The target is a non-canonical purine NTP pyrophosphatase from the Patescibacteria group: MVMEKITFVTGNLNKVRELENYLGVTVIQKELALPEIQSLDVEEVAKVKAQKAYELLGVPALVEDTALTFLALGKLPGPFIKYFLESIQNDGLVKLLNNFENREAVATTCFALADESGVQTFVGETLGVVADKPRGEDRFGWDMIFIPMGYTETWAEMSLEEKQKTSMRRKALDKLQKCLIYK

The starting binder is a nanobody (VHH): QVQLQESGGGLVQAGSSLRLACAATGSTSSINFMGWYRQAPGKQRGMVAIISSTGRTLYADSVKGRFTISRDNAKNTVYLQMNSLKPEDTATYYCHAFSLARYDGRYEASNYWGQGTQVTVSS

Structure prediction before any mutation:
Amino acid sequence: MVMEKITFVTGNLNKVRELENYLGVTVIQKELALPEIQSLDVEEVAKVKAQKAYELLGVPALVEDTALTFLALGKLPGPFIKYFLESIQNDGLVKLLNNFENREAVATTCFALADESGVQTFVGETLGVVADKPRGEDRFGWDMIFIPMGYTETWAEMSLEEKQKTSMRRKALDKLQKCLIYK
Amino acid sequence: QVQLQESGGGLVQAGSSLRLACAATGSTSSINFMGWYRQAPGKQRGMVAIISSTGRTLYADSVKGRFTISRDNAKNTVYLQMNSLKPEDTATYYCHAFSLARYDGRYEASNYWGQGTQVTVSS
């Protein structure tokens, strides 16, 4: 199936343009105040959010959610990472692990696409560790604290091209692209 | 310093199983992740499976459901059980270890690779 356009519910225009370039289709941006359920499962959060977006818009709707999980904290902060970042910033985030020996982390992106047939999800994951302090350029979210497995630098210390080699978002987008092309 | 030694590769027919092992020696107390990557001729080295110190796993889509990674932390050894092998699984398989160690008040990340073991799956 070749989709000519897709509605992406996000407040971030850069994400819209990136998605258009990656998928080669027209992406329609919509901004909606969508509910996010209290869950540590980012896939479940995205599914519910996508279903609600579809109900409100009446057209197929795509949403995106991100989680950063510190394994020493179980599944936390998980999908709540945005609230942690807003509240205590990257300096606070690295300090959460100061009294733990395990600094392992999982970065997850989930896209969810809702239409008349239901909700389909596309998940990408990257394993890594949390740096002792933020390093690199303050460009995006928690990039300054995440060191992907296979590397010694944080994502913020890398070029955008180098970051893409480990990006969980890119991995999730690859799965979404396959679905859109072969449906 | 960490040194990795792979074993268990070989030539098998499609549909068969193999079990790879990788033993880590040296400064192993700081190892966070262990895993397997593979590289076929003319292709880039790609992730196959990774396991954390607490047992969290990640698999490449192409091997999910067929391959199982496991880890014995007491022996610092990671295993890859490869079932239902296909000719597409033919590659050199490399053990990888990722370590985050505290040195002089700072964490340093290090990556270690084994020499590789050949797996060949014939039709």
């Amino acid at each position: 199936m070749v989709m000519e356009k897709i509605t992406f519910v996000t407040g971030n225009l850069n994400k819209v343009r990136e998605l258009e370039n990656y998928l080669g289709v027209t992406v329609i941006q919509k901004e909606l105040a969508l509910p996010e359920i209290q869950s540590l499962d980012v896939e479940e959060v995205a599914k519910v959010k996508a279903q609600k977006a579809y109900e409100l818009l009446g057209v197929p709707a795509l949403v995106e959610d991100t989680a950063l999980t510190f394994l020493a904290l179980g599944k936390l902060p998980g999908p709540f990472i945005k609230y942690f970042l807003e509240s205590i910033q990257n300096d606070g985030l690295v300090k959460l692990l100061n009294n733990f020996e395990n600094r392992e982390a999982v970065a997850t992106t989930c896209f969810a696409l809702a239409d008349e047939s239901g909700v389909q999800t596309f998940v990408g994951e990257t394993l890594g560790v949390v740096a002792d302090k933020p390093r690199g350029e303050d460009r995006f979210g928690w990039d300054m604290i995440f060191i992907p497995m296979g590397y010694t630098e944080t994502w913020a210390e890398m070029s955008l091209e180098e970051k893409q080699k480990t990006s969980m978002r890119r991995k999730a987008l690859d799965k979404l692209q396959k679905c859109l092309i072969y449906k | 310093q960490v040194q990795l030694q792979e074993s268990g590769g070989g030539l098998v027919q499609a549909g068969s199983s193999l079990r790879l092992a990788c033993a880590a020696t040296g400064s192993t107390s700081s190892i966070n992740f262990m895993g397997w990557y593979r590289q076929a001729p003319g292709k880039q080295r790609g992730m196959v499976a990774i396991i954390s110190s607490t047992g969290r796993t990640l698999y490449a889509d192409s091997v999910k459901g067929r391959f199982t990674i496991s880890r014995d932390n007491a022996k610092n050894t990671v295993y890859l059980q490869m079932n239902s092998l296909k000719p597409e699984d033919t590659a050199t398989y490399y053990c990888h270890a990722f370590s985050l160690a505290r040195y002089d008040g700072r964490y340093e990340a290090s990556n270690y690779w084994g020499q590789g073991t050949q797996v060949t799956v014939s039709s």

The site centres on the target's strand residues E104, V106, E125, L127, G128 and V129 and its loop from M149 to T152. In the starting design, binder N32 (CDR1) and S53 (CDR2) hydrogen-bond to target E104, while binder F33, Y37, I50, H96 and F98 gather around target M149. CDR3 also reaches target R103 and D132, and framework D61 forms a salt bridge with target K175. Numbering is sequential along each chain and follows no antibody scheme. All structures and binding effects described here are predicted by computation, and none has been measured in a laboratory.

Following R56S in CDR2, the complex shows impaired predicted binding relative to the starting design, which remains the incumbent. The arginine lies against target V106 and forms a salt bridge with E125, whereas serine only grazes target L71. The short side chain probably cannot span the distance to these strand residues.

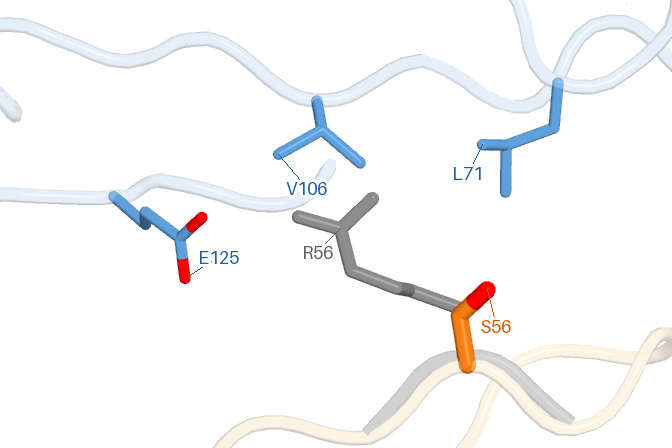
R56S beside target L71, V106 and E125, with the old side chain in gray, the new one in orange and target residues in blue. The close-ups each come from a single predicted structure, whose polar contacts are dashed; the discussion ignores those that don't recur across predictions.

Under F98S, G105K and Y107W, all in CDR3, the interface is predicted to become much weaker. S98 keeps target M149 but loses V129. W107 covers target R103 and D132 as tyrosine does, and position 105 stays marginal to D132. Binder N32 also loses its hydrogen bond to target E104. Reduced nonpolar contact at 98 may contribute, but the three effects cannot be separated.

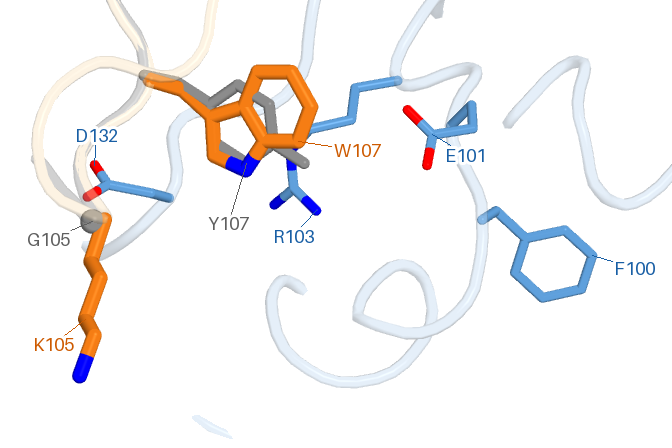
Y107W and G105K with target F100, E101, R103 and D132.

The predicted affinity for S53T in CDR2 is essentially unaltered, and the incumbent stays. Threonine preserves both the backbone and side-chain hydrogen bonds to target E104 and adds some packing against it. The shared hydroxyl appears to do the same job, with little gained from the extra methyl group.

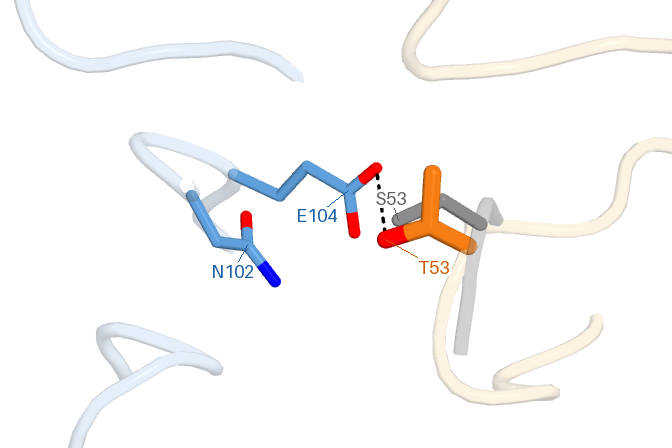
S53T with target N102 and E104.

Following F33W in CDR1 with F98L and Y107P in CDR3, modelled binding is severely impaired. The variant cannot be placed reliably on the target, so its contacts are unknown. In the incumbent, F33 rests on target E104, L127, G128 and M149, F98 on V129 and M149, and Y107 on R103 and D132. Three aromatic contacts change together, and none can be blamed alone.

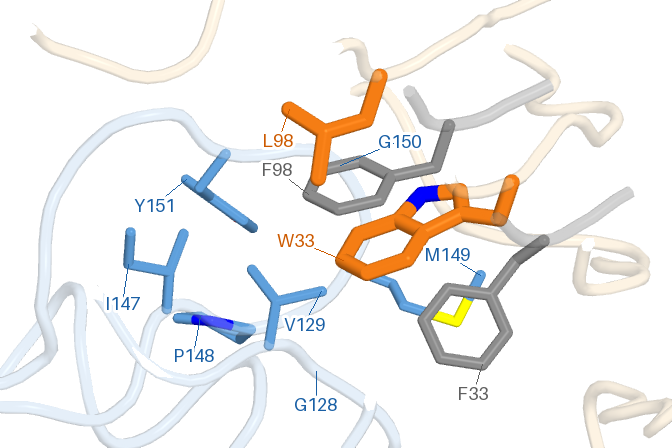
F33W and F98L with target G128, V129 and I147 through Y151.

Under N32S, L58G and R106G, one in each CDR, the interface is expected to become far weaker, and no dependable binding geometry emerges. The incumbent's N32 hydrogen-bonds to target E104, its L58 lies against target L127, and its R106 only skims target D132. Shortening the first two side chains could remove useful contacts, and the glycines could loosen the backbone.

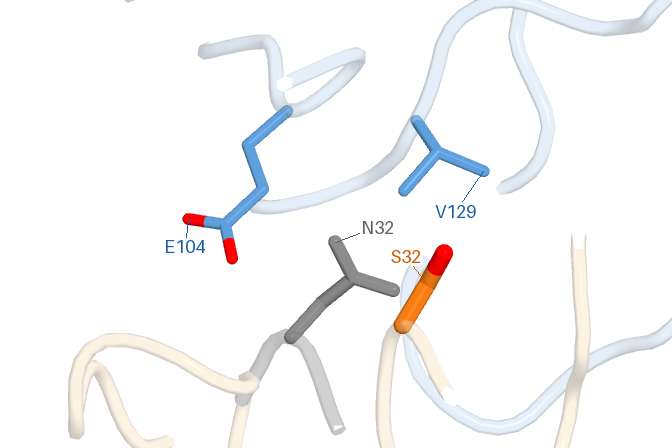
N32S with target E104 and V129.

The computed affinity for N32I alone is heavily compromised. Isoleucine contacts target E104 and V129 but cannot donate asparagine's side-chain hydrogen bond, and binder S53 also loses its backbone hydrogen bond to E104. A branched nonpolar group beside this carboxylate seems to disturb the wider polar arrangement around it.

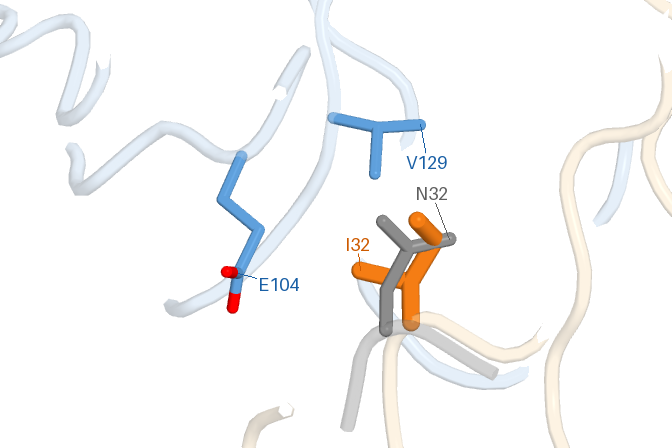
N32I with target E104 and V129.

Following D104G in CDR3, the complex shows about the same predicted binding, and the substitution is not carried forward. Neither aspartate nor glycine at this binder position holds a persistent contact with the target, which is consistent with the neutral result.

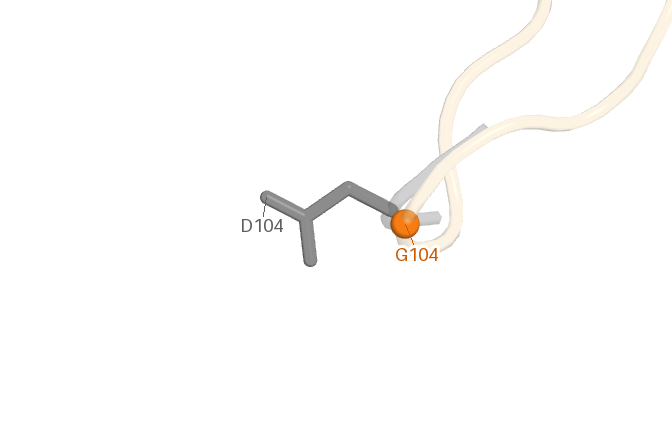
D104G, with no target residue near enough to be drawn.

Under F33H, R56Y and R106G, the modelled interface becomes weaker. H33 keeps the phenylalanine's partners and adds a hydrogen bond to the backbone of target G128. Y56 exchanges the salt bridge with target E125 for a hydrogen bond and lies across L71, V106, E125 and L127, while binder position 106 remains peripheral. Elsewhere, binder N32 loses its hydrogen bond to target E104, and framework Y37 leaves target M149. The new contacts evidently do not offset the combined cost, whose source is not isolated.

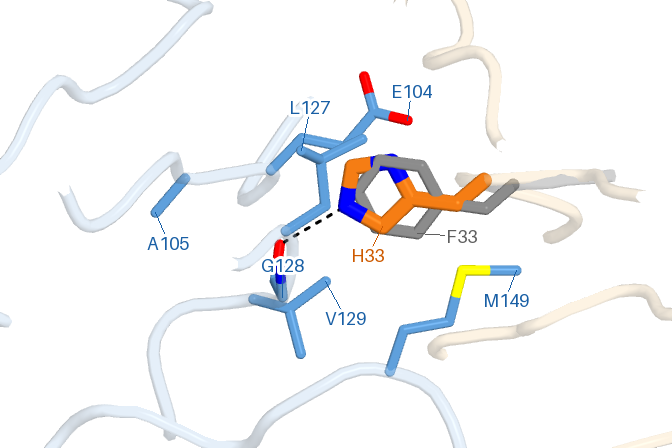
F33H with target E104, A105, L127, G128, V129 and M149.

The predicted affinity for T54D and R56P in CDR2 with F98L in CDR3 is severely compromised, and the complex has no trustworthy model. Proline cannot reproduce the arginine's salt bridge to target E125, and leucine alters the surface facing target V129 and M149. Because binder T54 sits at the fringe of target L71, N102 and E104, an aspartate there might also be repelled by the glutamate.

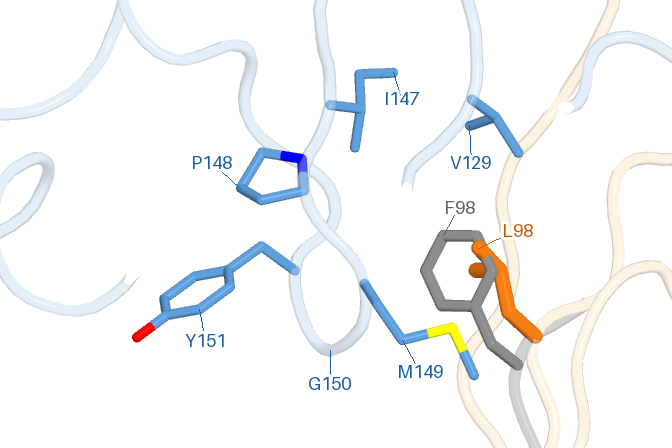
F98L with target V129 and I147 through Y151.

Following F33V alone, the complex shows greatly impaired computed binding, and the nanobody no longer settles into a reliable orientation. The incumbent's phenyl ring bridges target E104, L127, G128 and M149, linking the strands to the loop. Valine is also hydrophobic, so the loss suggests that this position needs the reach and flat shape of a ring.

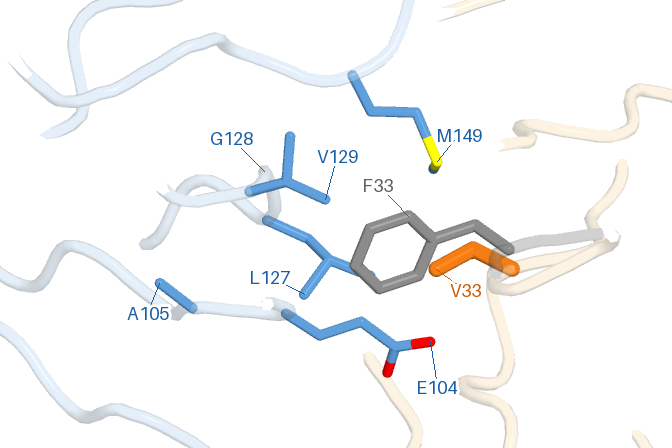
F33V with target E104, A105, L127, G128, V129 and M149.

Under S53A, L58D and F98V, the interface is predicted to become weaker, and the binder shifts on the target. A53 retains only the backbone hydrogen bond to target E104. D58 leaves target L127 for a salt bridge with K171, and V98 contacts target G150 in place of V129 and M149. Binder S52, F33 and H96 gain contacts with target E104, V129 and G150 respectively, while binder N32 and Y37 lose theirs with E104 and M149. The rearranged interface appears to be a poorer fit despite the new ion pair.

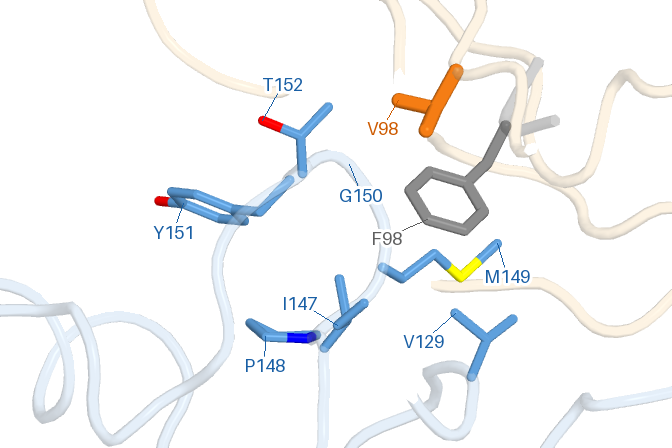
F98V with target V129 and I147 through T152.

The expected affinity for F98Y, A109L and N111Y in CDR3 is strongly compromised. Y98 keeps target M149 but loses V129, and L109 touches target Y151 as well as T152. Y111 retains the hydrogen bond to the backbone of target G150 but not that to Y151. Binder R56 gains target L71, and binder Y37 loses target M149. Three larger side chains may together crowd this target loop.

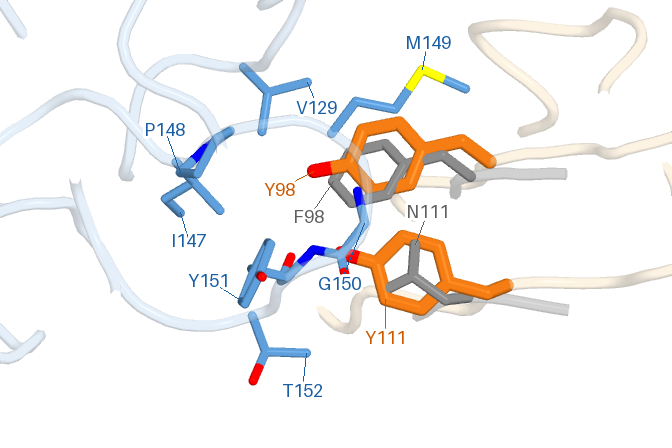
F98Y and N111Y with target V129 and I147 through T152.

Following S52H in CDR2, predicted binding is drastically impaired, with no credible placement of the binder. The serine makes only glancing contact with target L71 and E104, so lost contacts do not explain the result. A plausible reading is that an imidazole ring has too little room here.

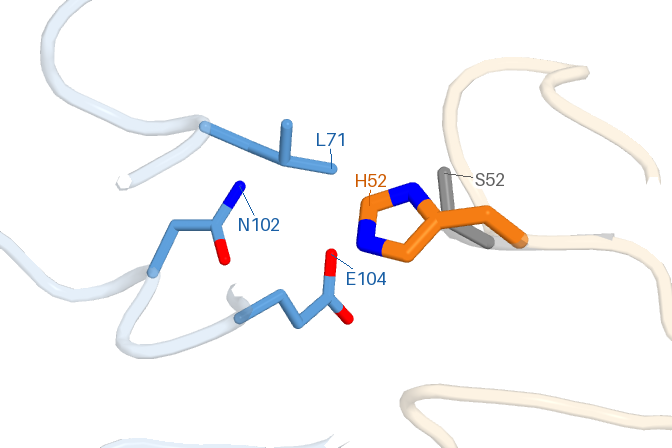
S52H with target L71, N102 and E104.

Under S53K and L58N in CDR2 with G105R in CDR3, the computed interface becomes much weaker, and its geometry is too uncertain to describe. The variant removes a hydroxyl that bonds to target E104 and makes the side chain facing target L127 polar, while binder G105 has little contact to lose. In this combination, adding positive charge near the target's acidic E104 and D132 does not compensate.

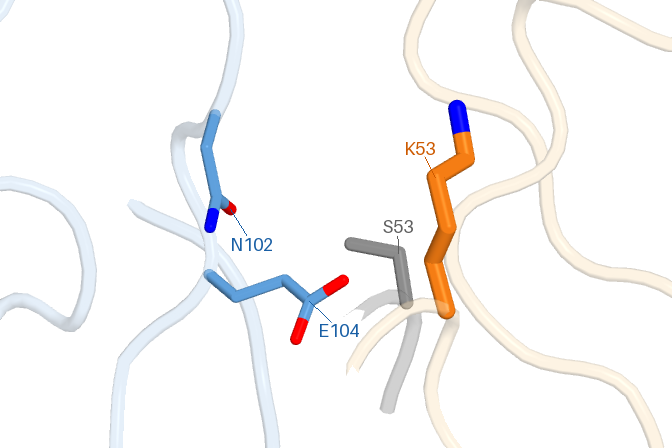
S53K with target N102 and E104.

The predicted affinity for R56Y, F98T and E108G is improved, and this variant becomes the incumbent. Y56 spreads over target L71, V106 and L127 and hydrogen-bonds to E125, which plausibly suits a nonpolar patch with an acidic edge. T98 keeps target M149, and G108 brushes target T152 where glutamate has no stable partner. Binder S52 gains a hydrogen bond to target E104, and binder R102 and Y107 gain contacts with target D132, although N32 and Y37 disengage from target E104 and M149. R56Y also occurs in the weaker F33H variant, so the gain cannot be assigned to tyrosine alone and may involve a resettling of CDR3.

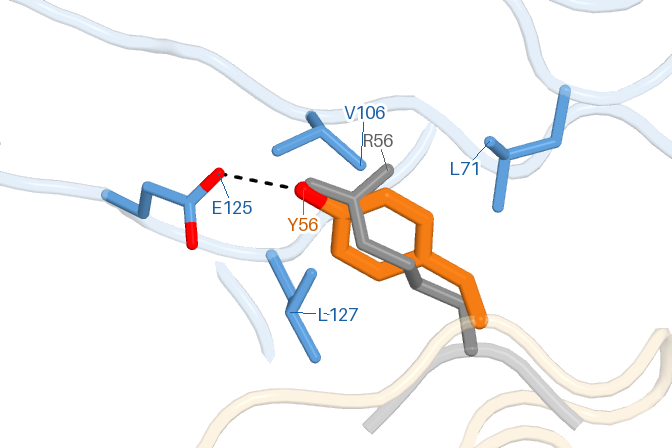
R56Y with target L71, V106, E125 and L127.

Following R102H in CDR3, the complex shows roughly unchanged modelled binding against the new incumbent, which keeps its arginine. A salt bridge with target D132 gives way to a hydrogen bond, and packing against that residue persists. The full positive charge therefore seems dispensable.

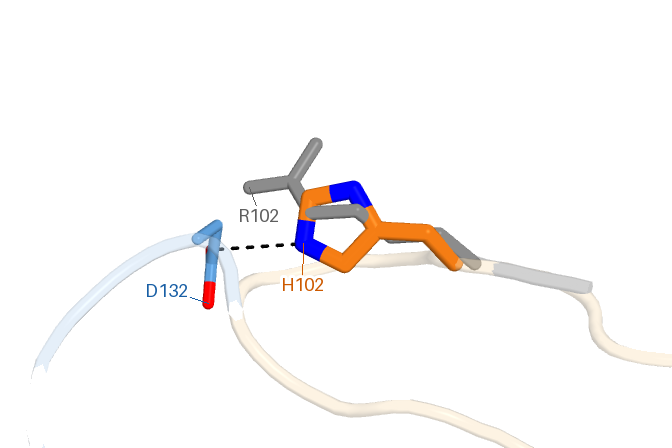
R102H with target D132.

Under A109T in CDR3, the interface is predicted to become stronger, and the substitution joins the incumbent. Alanine only rests against target Y151. Threonine reaches target V129, hydrogen-bonds to the backbone of G150 and Y151, and pairs its own backbone with that of Y151. A small side chain bearing both a methyl and a hydroxyl appears well matched to exposed backbone beside a valine. Binder N32 also regains target E104. The improvement comes even though binder K64 approaches the like-charged target K175, R102 loses packing with target D132, and Y107 loses its contact with target I147 and its bond to the D132 backbone.

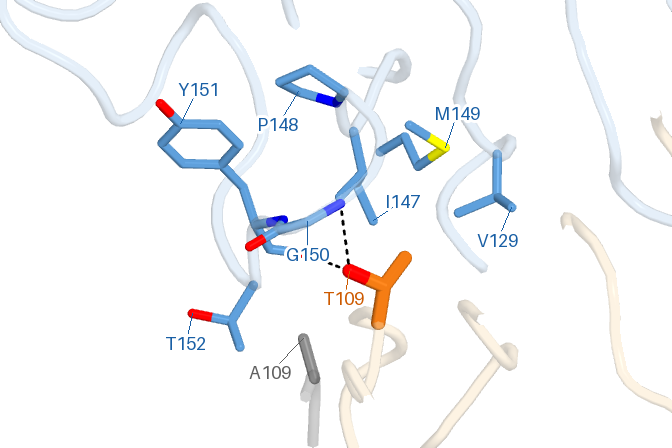
A109T with target V129 and I147 through T152.

The computed affinity for F33R, Y107D and G108F is severely compromised, and no reliable complex is obtained. Arginine puts a charge where F33 meets target L127 and M149. Aspartate removes the ring lying on target R103, A131 and D132 and may repel the last of these. Phenylalanine adds bulk where G108 just reaches target I147, Y151 and T152. Any of these could contribute, and the incumbent stands.

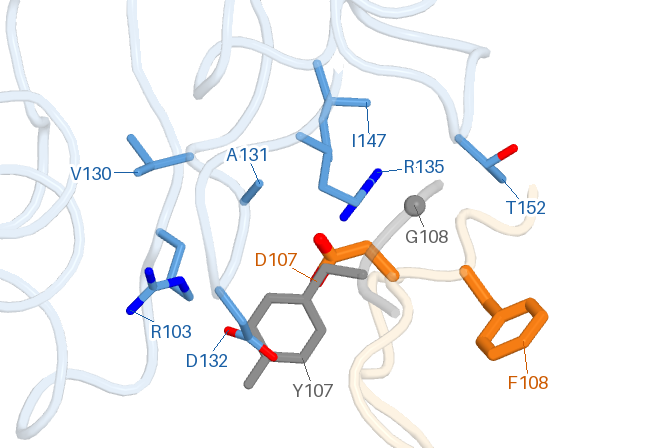
Y107D and G108F with target R103, V130, A131, D132, R135, I147 and T152.

The best design overall carries R56Y, F98T, E108G and A109T and is predicted to bind far better than the start, with a confidently modelled interface: QVQLQESGGGLVQAGSSLRLACAATGSTSSINFMGWYRQAPGKQRGMVAIISSTGYTLYADSVKGRFTISRDNAKNTVYLQMNSLKPEDTATYYCHATSLARYDGRYGTSNYWGQGTQVTVSS

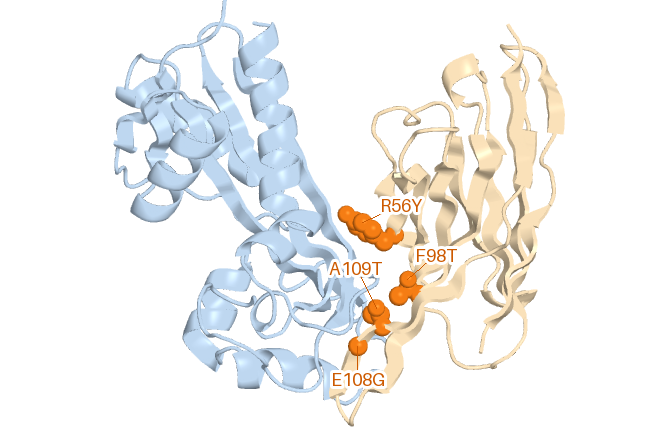
The whole final complex, with the target in pale blue, the binder in pale orange and the side chains that differ from the start as orange spheres.

Against this target, the predictions favor a nonpolar centre bordered by well-placed hydrogen bonds. Binder F33, supported by I50 and L58, covers the patch around target L127 and M149, and every variant that replaces it fares worse. Target E104 is best served by small polar side chains, namely asparagine at binder position 32 and serine or threonine at 53, with 52 kept small. Position 56 favors a side chain long enough to reach target V106 and bond with E125, as arginine and tyrosine both do.

Along the target loop from M149 to T152, the predictions favor compact CDR3 residues that can bond to backbone. Threonine at 109 is the one individually demonstrated gain, and N111 bonds to the same stretch. T98 and G108 are supported only in combination with Y56. Binder Y107 covers the edge at target R103 and D132, while binder positions 102 and 104 tolerate the single substitutions tried.

The predictions disfavor a small branched residue at binder position 33, isoleucine at 32 and added bulk at 52. With less certainty, because the evidence comes from combined substitutions, they also disfavor replacing L58 with glycine or a polar residue, removing the ring at 107, and enlarging positions 98, 109 and 111 together.